# Fitting a minibinder to a Cache domain

How can a small helical protein grip a surface where charged side chains sit among aromatic and aliphatic ones? Burying nonpolar surface is favorable, but burying a charge without a partner is costly. That is the problem posed by this site on a Cache, type 2 domain protein from Syntrophobacter.

Target sequence: MARRRRDAMDWVDRAISFYKSAGREIALAEYMNPRGQFVEDEMYVFVLDSAGTMLAHGVNEKFVGKDFINLKDSDDKPFIREIVDIANSQGSGWVQYRWYHPTSRKVVPKVVYFDKIDDMIFCSGVYEE

Starting binder, 73 residues: LGELRDLMIHKLVEIKIEEGEFISDSEYEAILEAIRKMDFERALSLVRPLASKSEMMKELEELAERAVEVQRQ

Structure prediction before any mutation:
């Protein structure tokens, strides 16, 4: 089924609601559970701290603990820095960059919604080919 | 060919993040520059000596070999 930008917002909102009810440790683990409620087809959640370090990633757990602040997409866009800067100044926003689609196995445009709660930035996105 | 270029950049980024100890900053930048310019012969020449260091490096070499093959056609 085609994903829309509202789905990204819904996934972030659900992730935040779960965090508030279950606490940090349980929430971060659930976002990375491949059979959980936050990984479905190409949809997943990733969580950054306020400095751009990955705290959880629904597709690649090896990213956890790594500093992404200087990461750029294939068009040289520093999209993690953009997320962190907007989240720290405005709390929430949108960013578009090119990223790997886990189902089609191609690098395509992705539109990500993010929202900062406490020192964590909750992110999810949809792919727009 | 643009699809192979984008996949190589993504794999190189994964290597830098997950296996940064196997690639120096100067090697990373040179390989990235070659891929961005679609100079896949140069990218392959830079990646090939690193291919034995990890499976991810080997995968990047294989992508570069395929990109060279496609570009020659």
């Amino acid at each position: 089924m085609a994903r829309r930008r509202r789905d990204a917002m819904d996934w972030v909102d659900r992730a935040i609601s779960f965090y508030k009810s279950a606490g940090r440790e349980i929430a971060l683990a659930e976002y990375m559970n491949p059979r959980g409620q936050f990984v479905e087809d190409e949809m997943y959640v990733f969580v950054l701290d306020s400095a751009g370090t990955m705290l959880a990633h629904g597709v690649n757990e090896k990213f956890v603990g790594k500093d992404f602040i200087n990461l750029k997409d294939s068009d040289d866009k520093p999209f993690i820095r953009e997320i962190v800067d907007i989240a720290n100044s405005q709390g929430s926003g949108w960013v578009q960059y090119r990223w790997y689609h886990p189902t089609s196995r191609k690098v395509v445009p992705k539109v990500v919604y993010f929202d900062k709660i406490d020192d964590m930035i909750f992110c999810s996105g949809v792919y727009e080919e | 060919l643009g699809e192979l270029r984008d996949l190589m950049i993504h794999k190189l980024v994964e290597i830098k993040i997950e296996e940064g100890e196997f690639i120096s900053d100067s090697e990373y930048e040179a390989i990235l520059e070659a891929i961005r310019k679609m100079d896949f012969e140069r990218a392959l020449s830079l990646v090939r000596p690193l291919a034995s260091k990890s499976e991810m490096m080997k995968e990047l070499e294989e992508l570069a070999e395929r990109a060279v093959e496609v570009q020659r056609q």

All structures and binding outcomes here come from computation, with nothing measured in a laboratory. Each step mutates the current lead, initially the starting binder, and is judged against it. Mutations are always in the binder, and contact partners are the target's.

## Step 1

Q: R5, on binder helix 1, only grazes target S74. Is predicted binding impaired by R5Y?

A: Yes, impaired. No reliable complex emerges, which so marginal a contact does not explain.

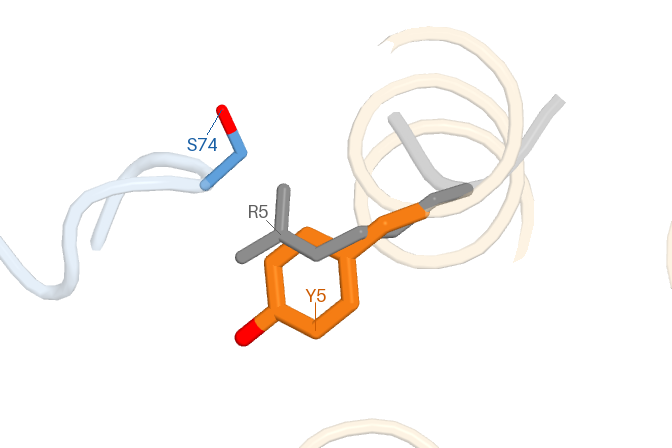
R5Y near target S74, with the old side chain gray, the new one orange and target residues blue. Dashes in these pictures mark polar contacts in a single prediction; the text follows the consensus of the predictions, so the two can differ.

## Step 2

Q: On helix 1, L7 rests on target Y100, I9 meets S74, and E14 brushes N60 and F63. On helix 2, R36 hydrogen-bonds to the target's D73 backbone and forms a salt bridge with D76. Would L7V/I9S/E14Q/R36Y be a predicted upgrade?

A: No, a downgrade, with no trustworthy placement. Smaller side chains or the lost charge could be responsible, but this variant cannot separate them.

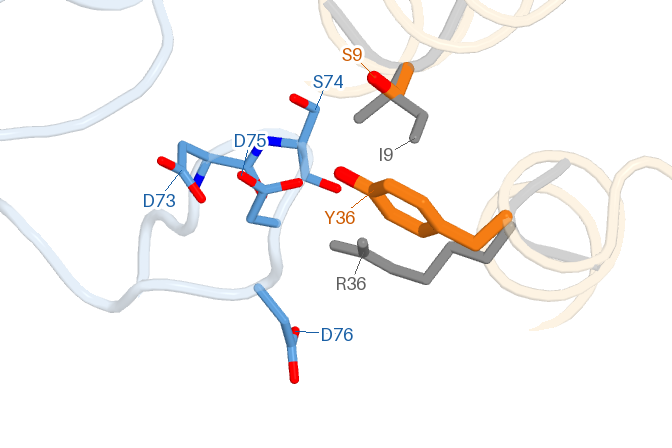
R36Y and I9S laid onto the earlier pose, beside target D73 to D76.

## Step 3

Q: Does R36Y alone, replacing the partner of target D73 and D76, hurt or help predicted binding?

A: It hurts, and the docking is again uncertain. Tyrosine cannot form a salt bridge with D76, a loss that may also have contributed in step 2.

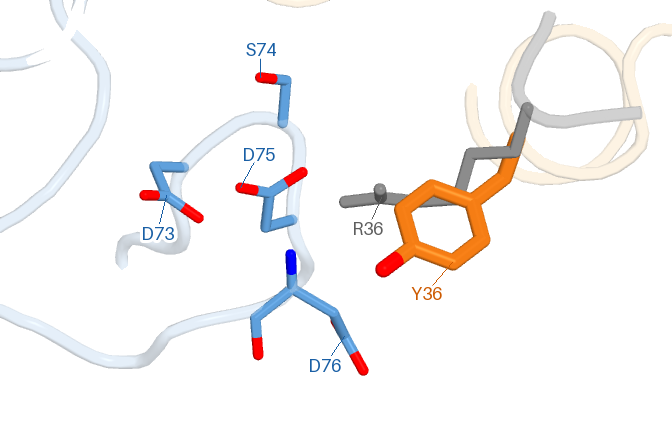
R36Y beside target D73 to D76.

## Step 4

Q: E18, on helix 1, hydrogen-bonds to target N60 and lies against K62 and F63. With E18W, is the binder expected to hold on any differently?

A: Yes, it loses hold, with no dependable binding mode. The rigid indole may be too bulky here.

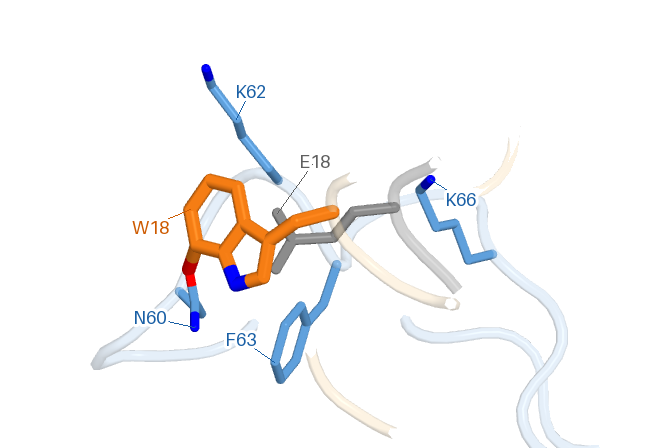
E18W near target N60, K62, F63 and K66.

## Step 5

Q: D6, on helix 1, pairs with target R98 and touches V107. Is D6Y a predicted improvement over the current lead?

A: No, a step backward. The complex cannot be placed reliably, plausibly because R98 loses its acidic partner.

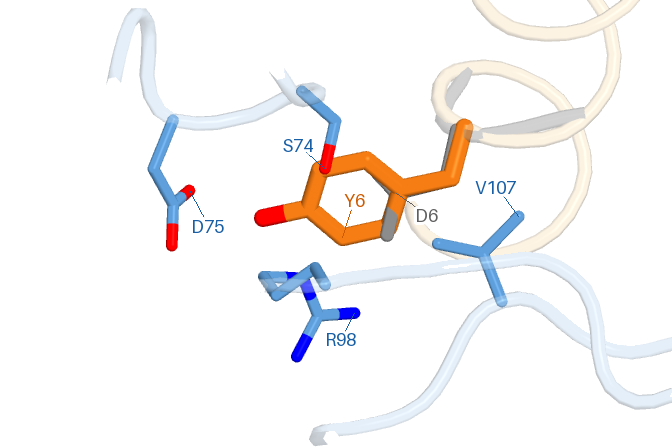
D6Y laid onto the earlier pose, near target S74, D75, R98 and V107.

## Step 6

Q: E14 makes only glancing contact with target N60 and F63. Is predicted binding impaired by E14I?

A: Not at all; it is enhanced, and this becomes the current lead. I14 settles against target F63, whose ring probably prefers hydrocarbon to carboxylate. Binder D6 also gains contact with target S74, and binder H10 with target V107.

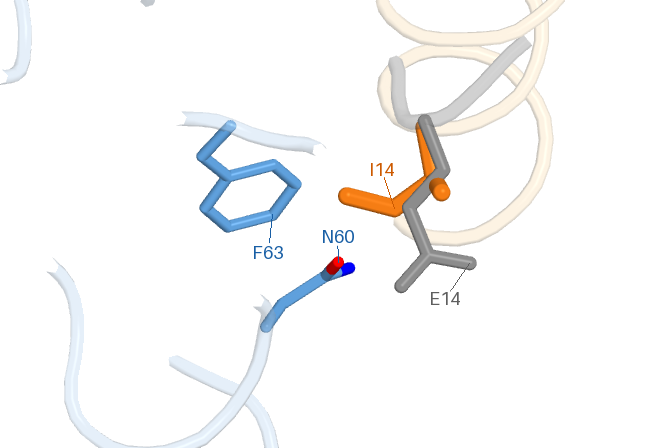
E14I beside target N60 and F63.

## Step 7

Q: R36 now hydrogen-bonds to the target's S74 backbone and still pairs with D76. Suppose we swap in R36W: is that a predicted upgrade?

A: No, a downgrade, without a credible pose. Both aromatics tried here fare worse, suggesting that this acidic loop favors a flexible cation.

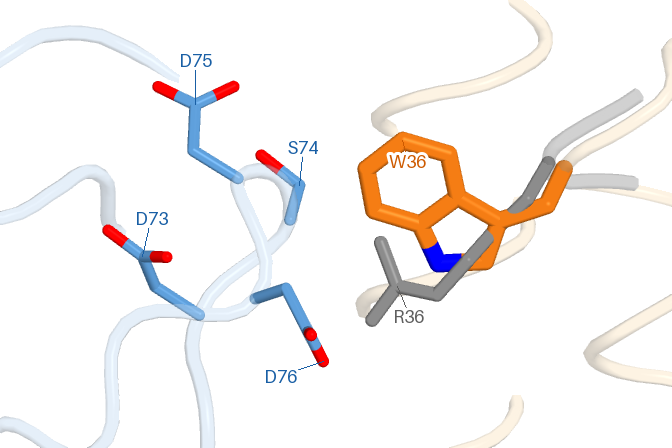
R36W beside target D73 to D76.

## Step 8

Q: I14 sits against target F63. Does I14Y hurt or help predicted binding?

A: It hurts, leaving the binder's placement uncertain. Tyrosine may be too large, or its hydroxyl too polar, for this spot.

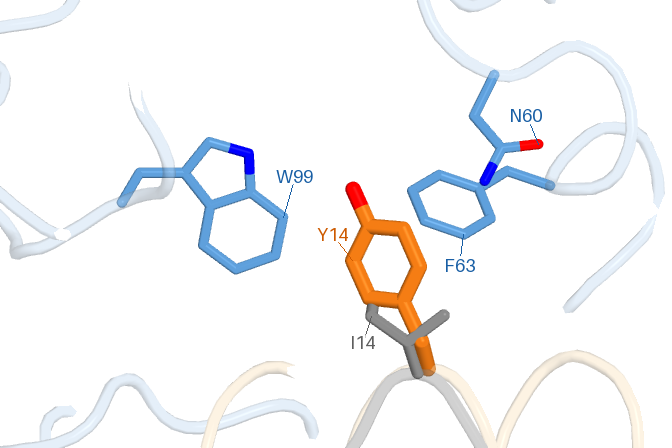
I14Y near target N60, F63 and W99.

## Step 9

Q: V13, on helix 1, touches target L71. With V13R, does the modelled hold change?

A: Yes, it holds on far better and becomes the current lead. R13 lies along target K72, hydrogen-bonds to the K72 and D73 backbone, and forms a salt bridge with D76. Reaching these polar groups apparently outweighs losses elsewhere, including binder I17's contacts with target F63 and the K66 backbone.

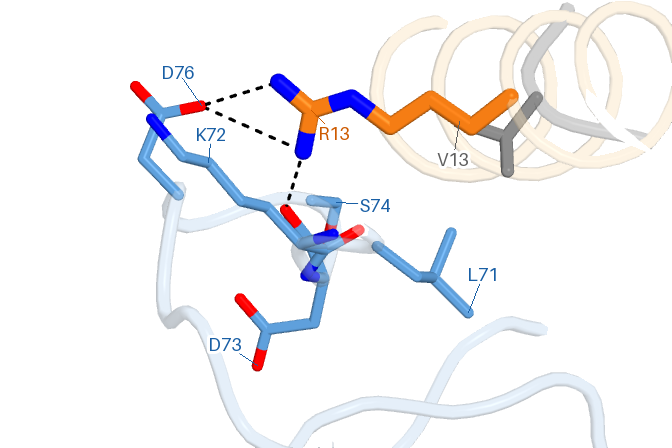
V13R beside target L71, K72, D73, S74 and D76.

## Step 10

Q: E18 contacts target N60, K62 and F63, while binder F22 and Q73 (in loops) and V70 (helix 4) have no lasting partners. Is E18L/F22N/V70E/Q73S a predicted improvement?

A: Yes, and all four carry forward in the current lead. L18 gives up the N60 hydrogen bond but nestles against target K62, F63 and K66, where lysine stems offer nonpolar surface. The other three remain off the interface. E18L is thus a plausible contributor, though no variant isolates it.

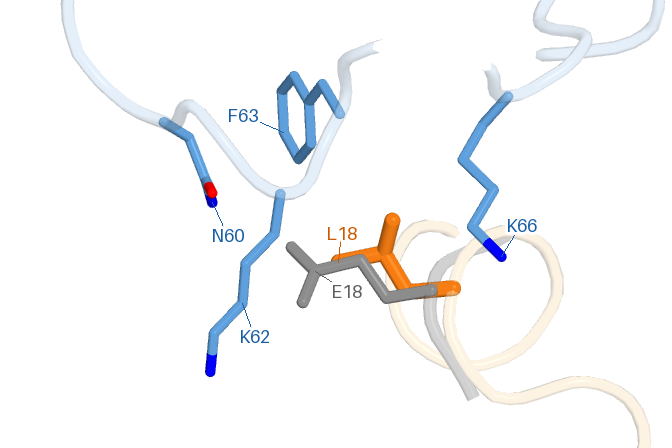
E18L among target N60, K62, F63 and K66.

## Step 11

Q: I17, on helix 1, fits against target K66, F68 and L71. Is predicted binding impaired by I17D?

A: Yes, severely. D17 keeps only F68, and binder R13 loses its hydrogen bond to the target's K72 backbone. A short, charged side chain probably suits this greasy patch poorly.

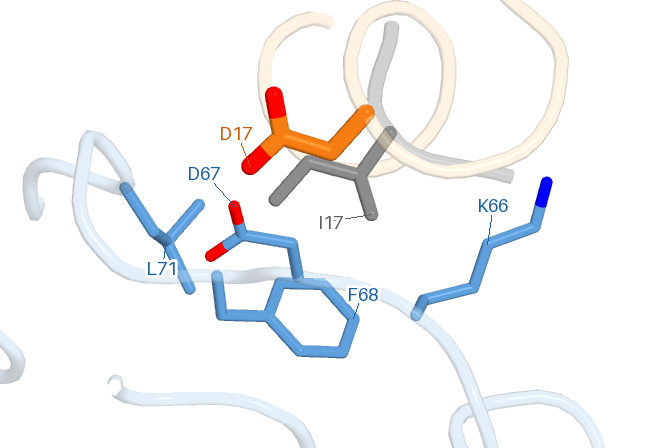
I17D near target K66, D67, F68 and L71.

## Step 12

Q: H10, on helix 1, lies against target W99, Y100 and V107. Would H10M be a predicted upgrade?

A: No, a downgrade. M10 keeps W99 and Y100 but loses V107, and binder I17 slips off target K66. A flat ring may fit here better than a flexible chain.

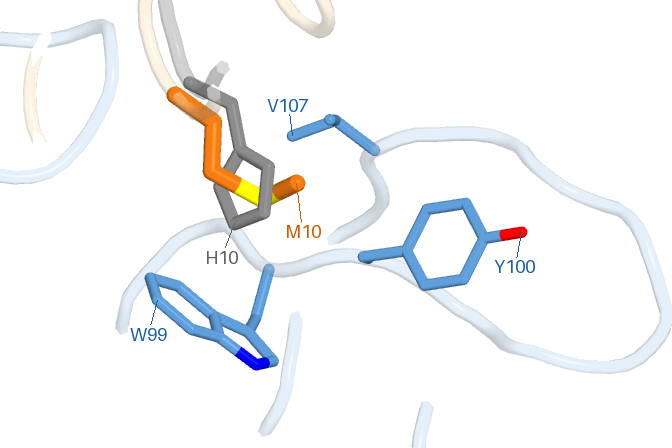
H10M against target W99, Y100 and V107.

## Step 13

Q: R13 engages target K72, D73 and D76. Does R13Y hurt or help predicted binding?

A: Neither, so R13 stays. Y13 rests on target K72 and D73 and hydrogen-bonds to D76. Length and a hydrogen-bond donor therefore seem to matter more than charge itself.

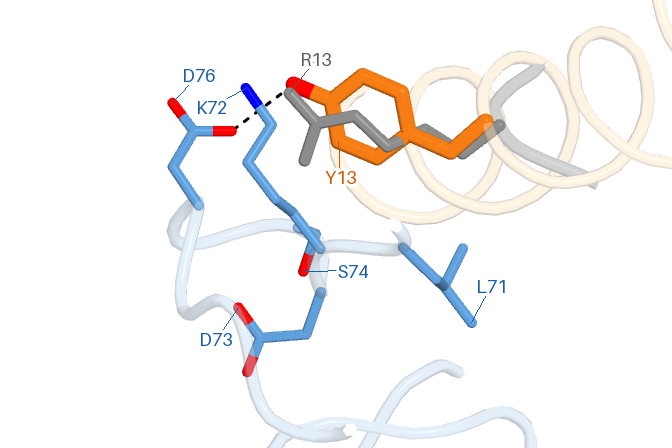
R13Y beside target L71, K72, D73, S74 and D76.

## Step 14

Q: D6 touches target S74 and pairs with R98. With D6L, is the binder expected to hold on any differently?

A: Yes, it loses hold. L6 contacts target S74, R98 and V107 and makes a backbone hydrogen bond with S74. As with D6Y, the missing salt bridge is the likely cost, and extra packing does not repay it.

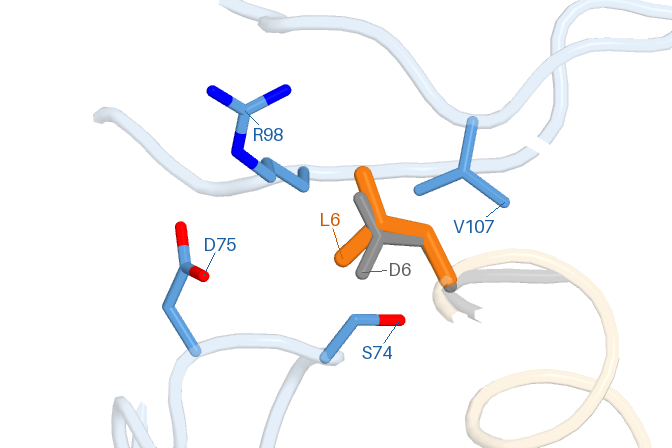
D6L near target S74, D75, R98 and V107.

## Step 15

Q: I17 rests on target K66, F68 and L71. Is I17W a predicted improvement over the current lead?

A: No, a large step backward. W17 meets target F68, N70 and L71 and hydrogen-bonds to the D67 backbone, but leaves K66. Binder D6 also nears the like charge of target D75. Despite its new contacts, the large ring may disturb how the helix sits.

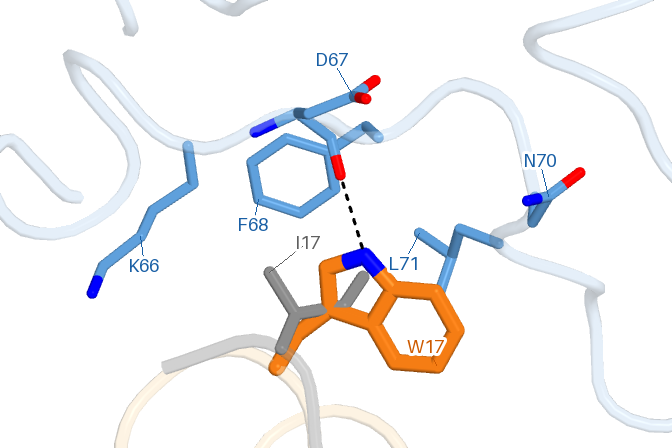
I17W near target K66, D67, F68, N70 and L71.

## Step 16

Q: On helix 1, E3 pairs with target K106, D6 with R98 and R13 with D76, while L18 covers K62, F63 and K66. Is predicted binding impaired by E3I/D6R/R13M/L18R?

A: Yes, badly, and the binder shifts. I3 has no stable partner, and M13 moves to target L71 and W99. R6 pairs with target D75 but faces positive R98; R18 hydrogen-bonds to N60 but faces positive K62. Lost salt bridges and new repulsion probably combine, though no single mutation can be blamed.

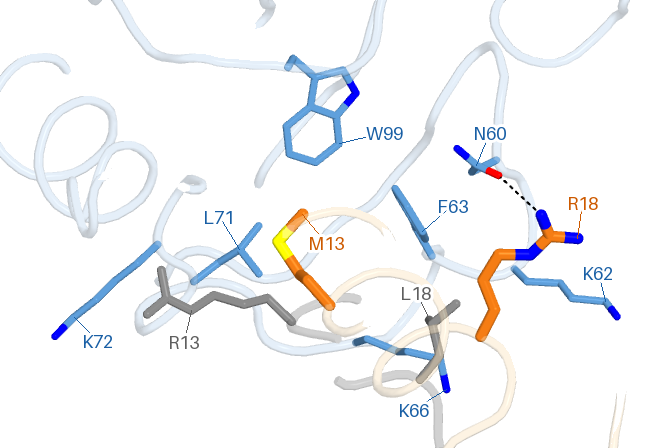
R13M and L18R near target K62, F63, L71 and W99.

## Step 17

Q: E3 leans on target K106 and forms a salt bridge with it. Would E3D be a predicted upgrade?

A: No, more of a wash, so E3 stays. D3 loses the packing but keeps the salt bridge, suggesting that charge matters more than length here.

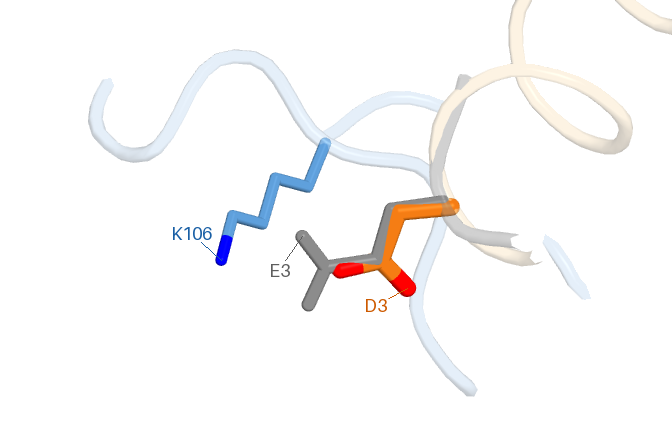
E3D beside target K106.

## Step 18

Q: I14 now contacts both target F63 and W99. Does I14G hurt or help predicted binding?

A: It hurts greatly. G14 has no lasting contact, although binder R13 picks up target L71. Glycine probably leaves a gap beside the aromatic rings and may also loosen the helix.

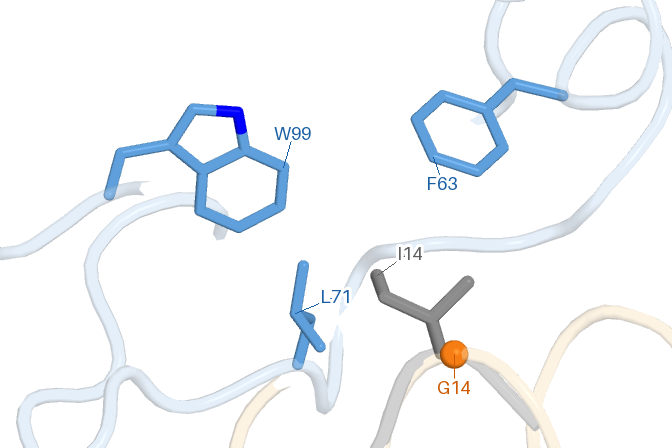
I14G near target F63, L71 and W99.

## Step 19

Q: I17 touches target K66, F68 and L71. With I17L, does the modelled hold change?

A: Not really, so I17 stays. L17 keeps K66 and F68 but loses L71, and binder D6 nears target D75. That approach also occurs with I17W, so side-chain size and character better explain why only leucine is tolerated.

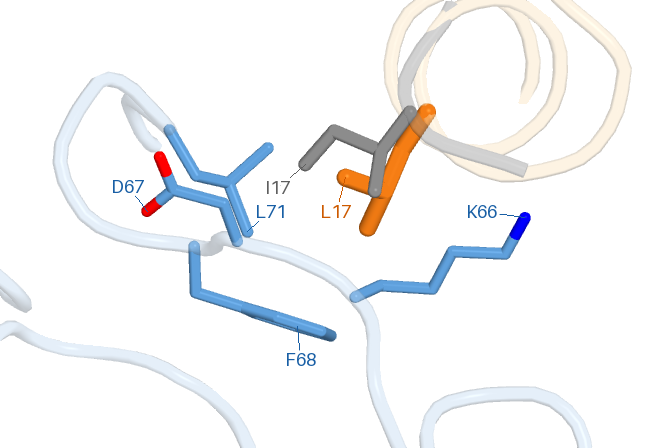
I17L near target K66, D67, F68 and L71.

## What this target wants

The best design is the lead from step 10, carrying V13R/E14I/E18L/F22N/V70E/Q73S. It is predicted to bind far better than the start, with a confidently modelled interface.

Final binder: LGELRDLMIHKLRIIKILEGENISDSEYEAILEAIRKMDFERALSLVRPLASKSEMMKELEELAERAVEEQRS

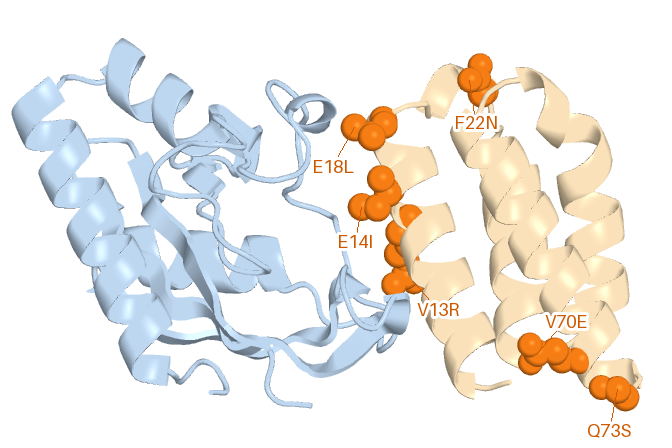
The final complex, with the target pale blue, the binder pale orange and changed side chains as orange spheres.

Binder helix 1 carries most of the interface. The predictions favor medium-sized aliphatic side chains at one end: I14 against target F63 and W99, isoleucine or leucine at 17 against K66 and F68, and, less certainly, L18 against K62, F63 and K66. Binder H10 is preferred to methionine beside target W99, Y100 and V107. Binder L7 and I9 add packing but are never changed alone.

Among polar contacts, the predictions favor acids at binder positions 3 and 6, facing target K106 and R98. Position 13 wants a long hydrogen-bond donor, arginine or tyrosine, that reaches target D76, and binder R36 serves the same aspartate from helix 2.

They disfavor large aromatics at binder positions 5, 6, 14, 17, 18 and 36, glycine at 14, aspartate at 17, and trading the salt bridge at 6 for nonpolar contact.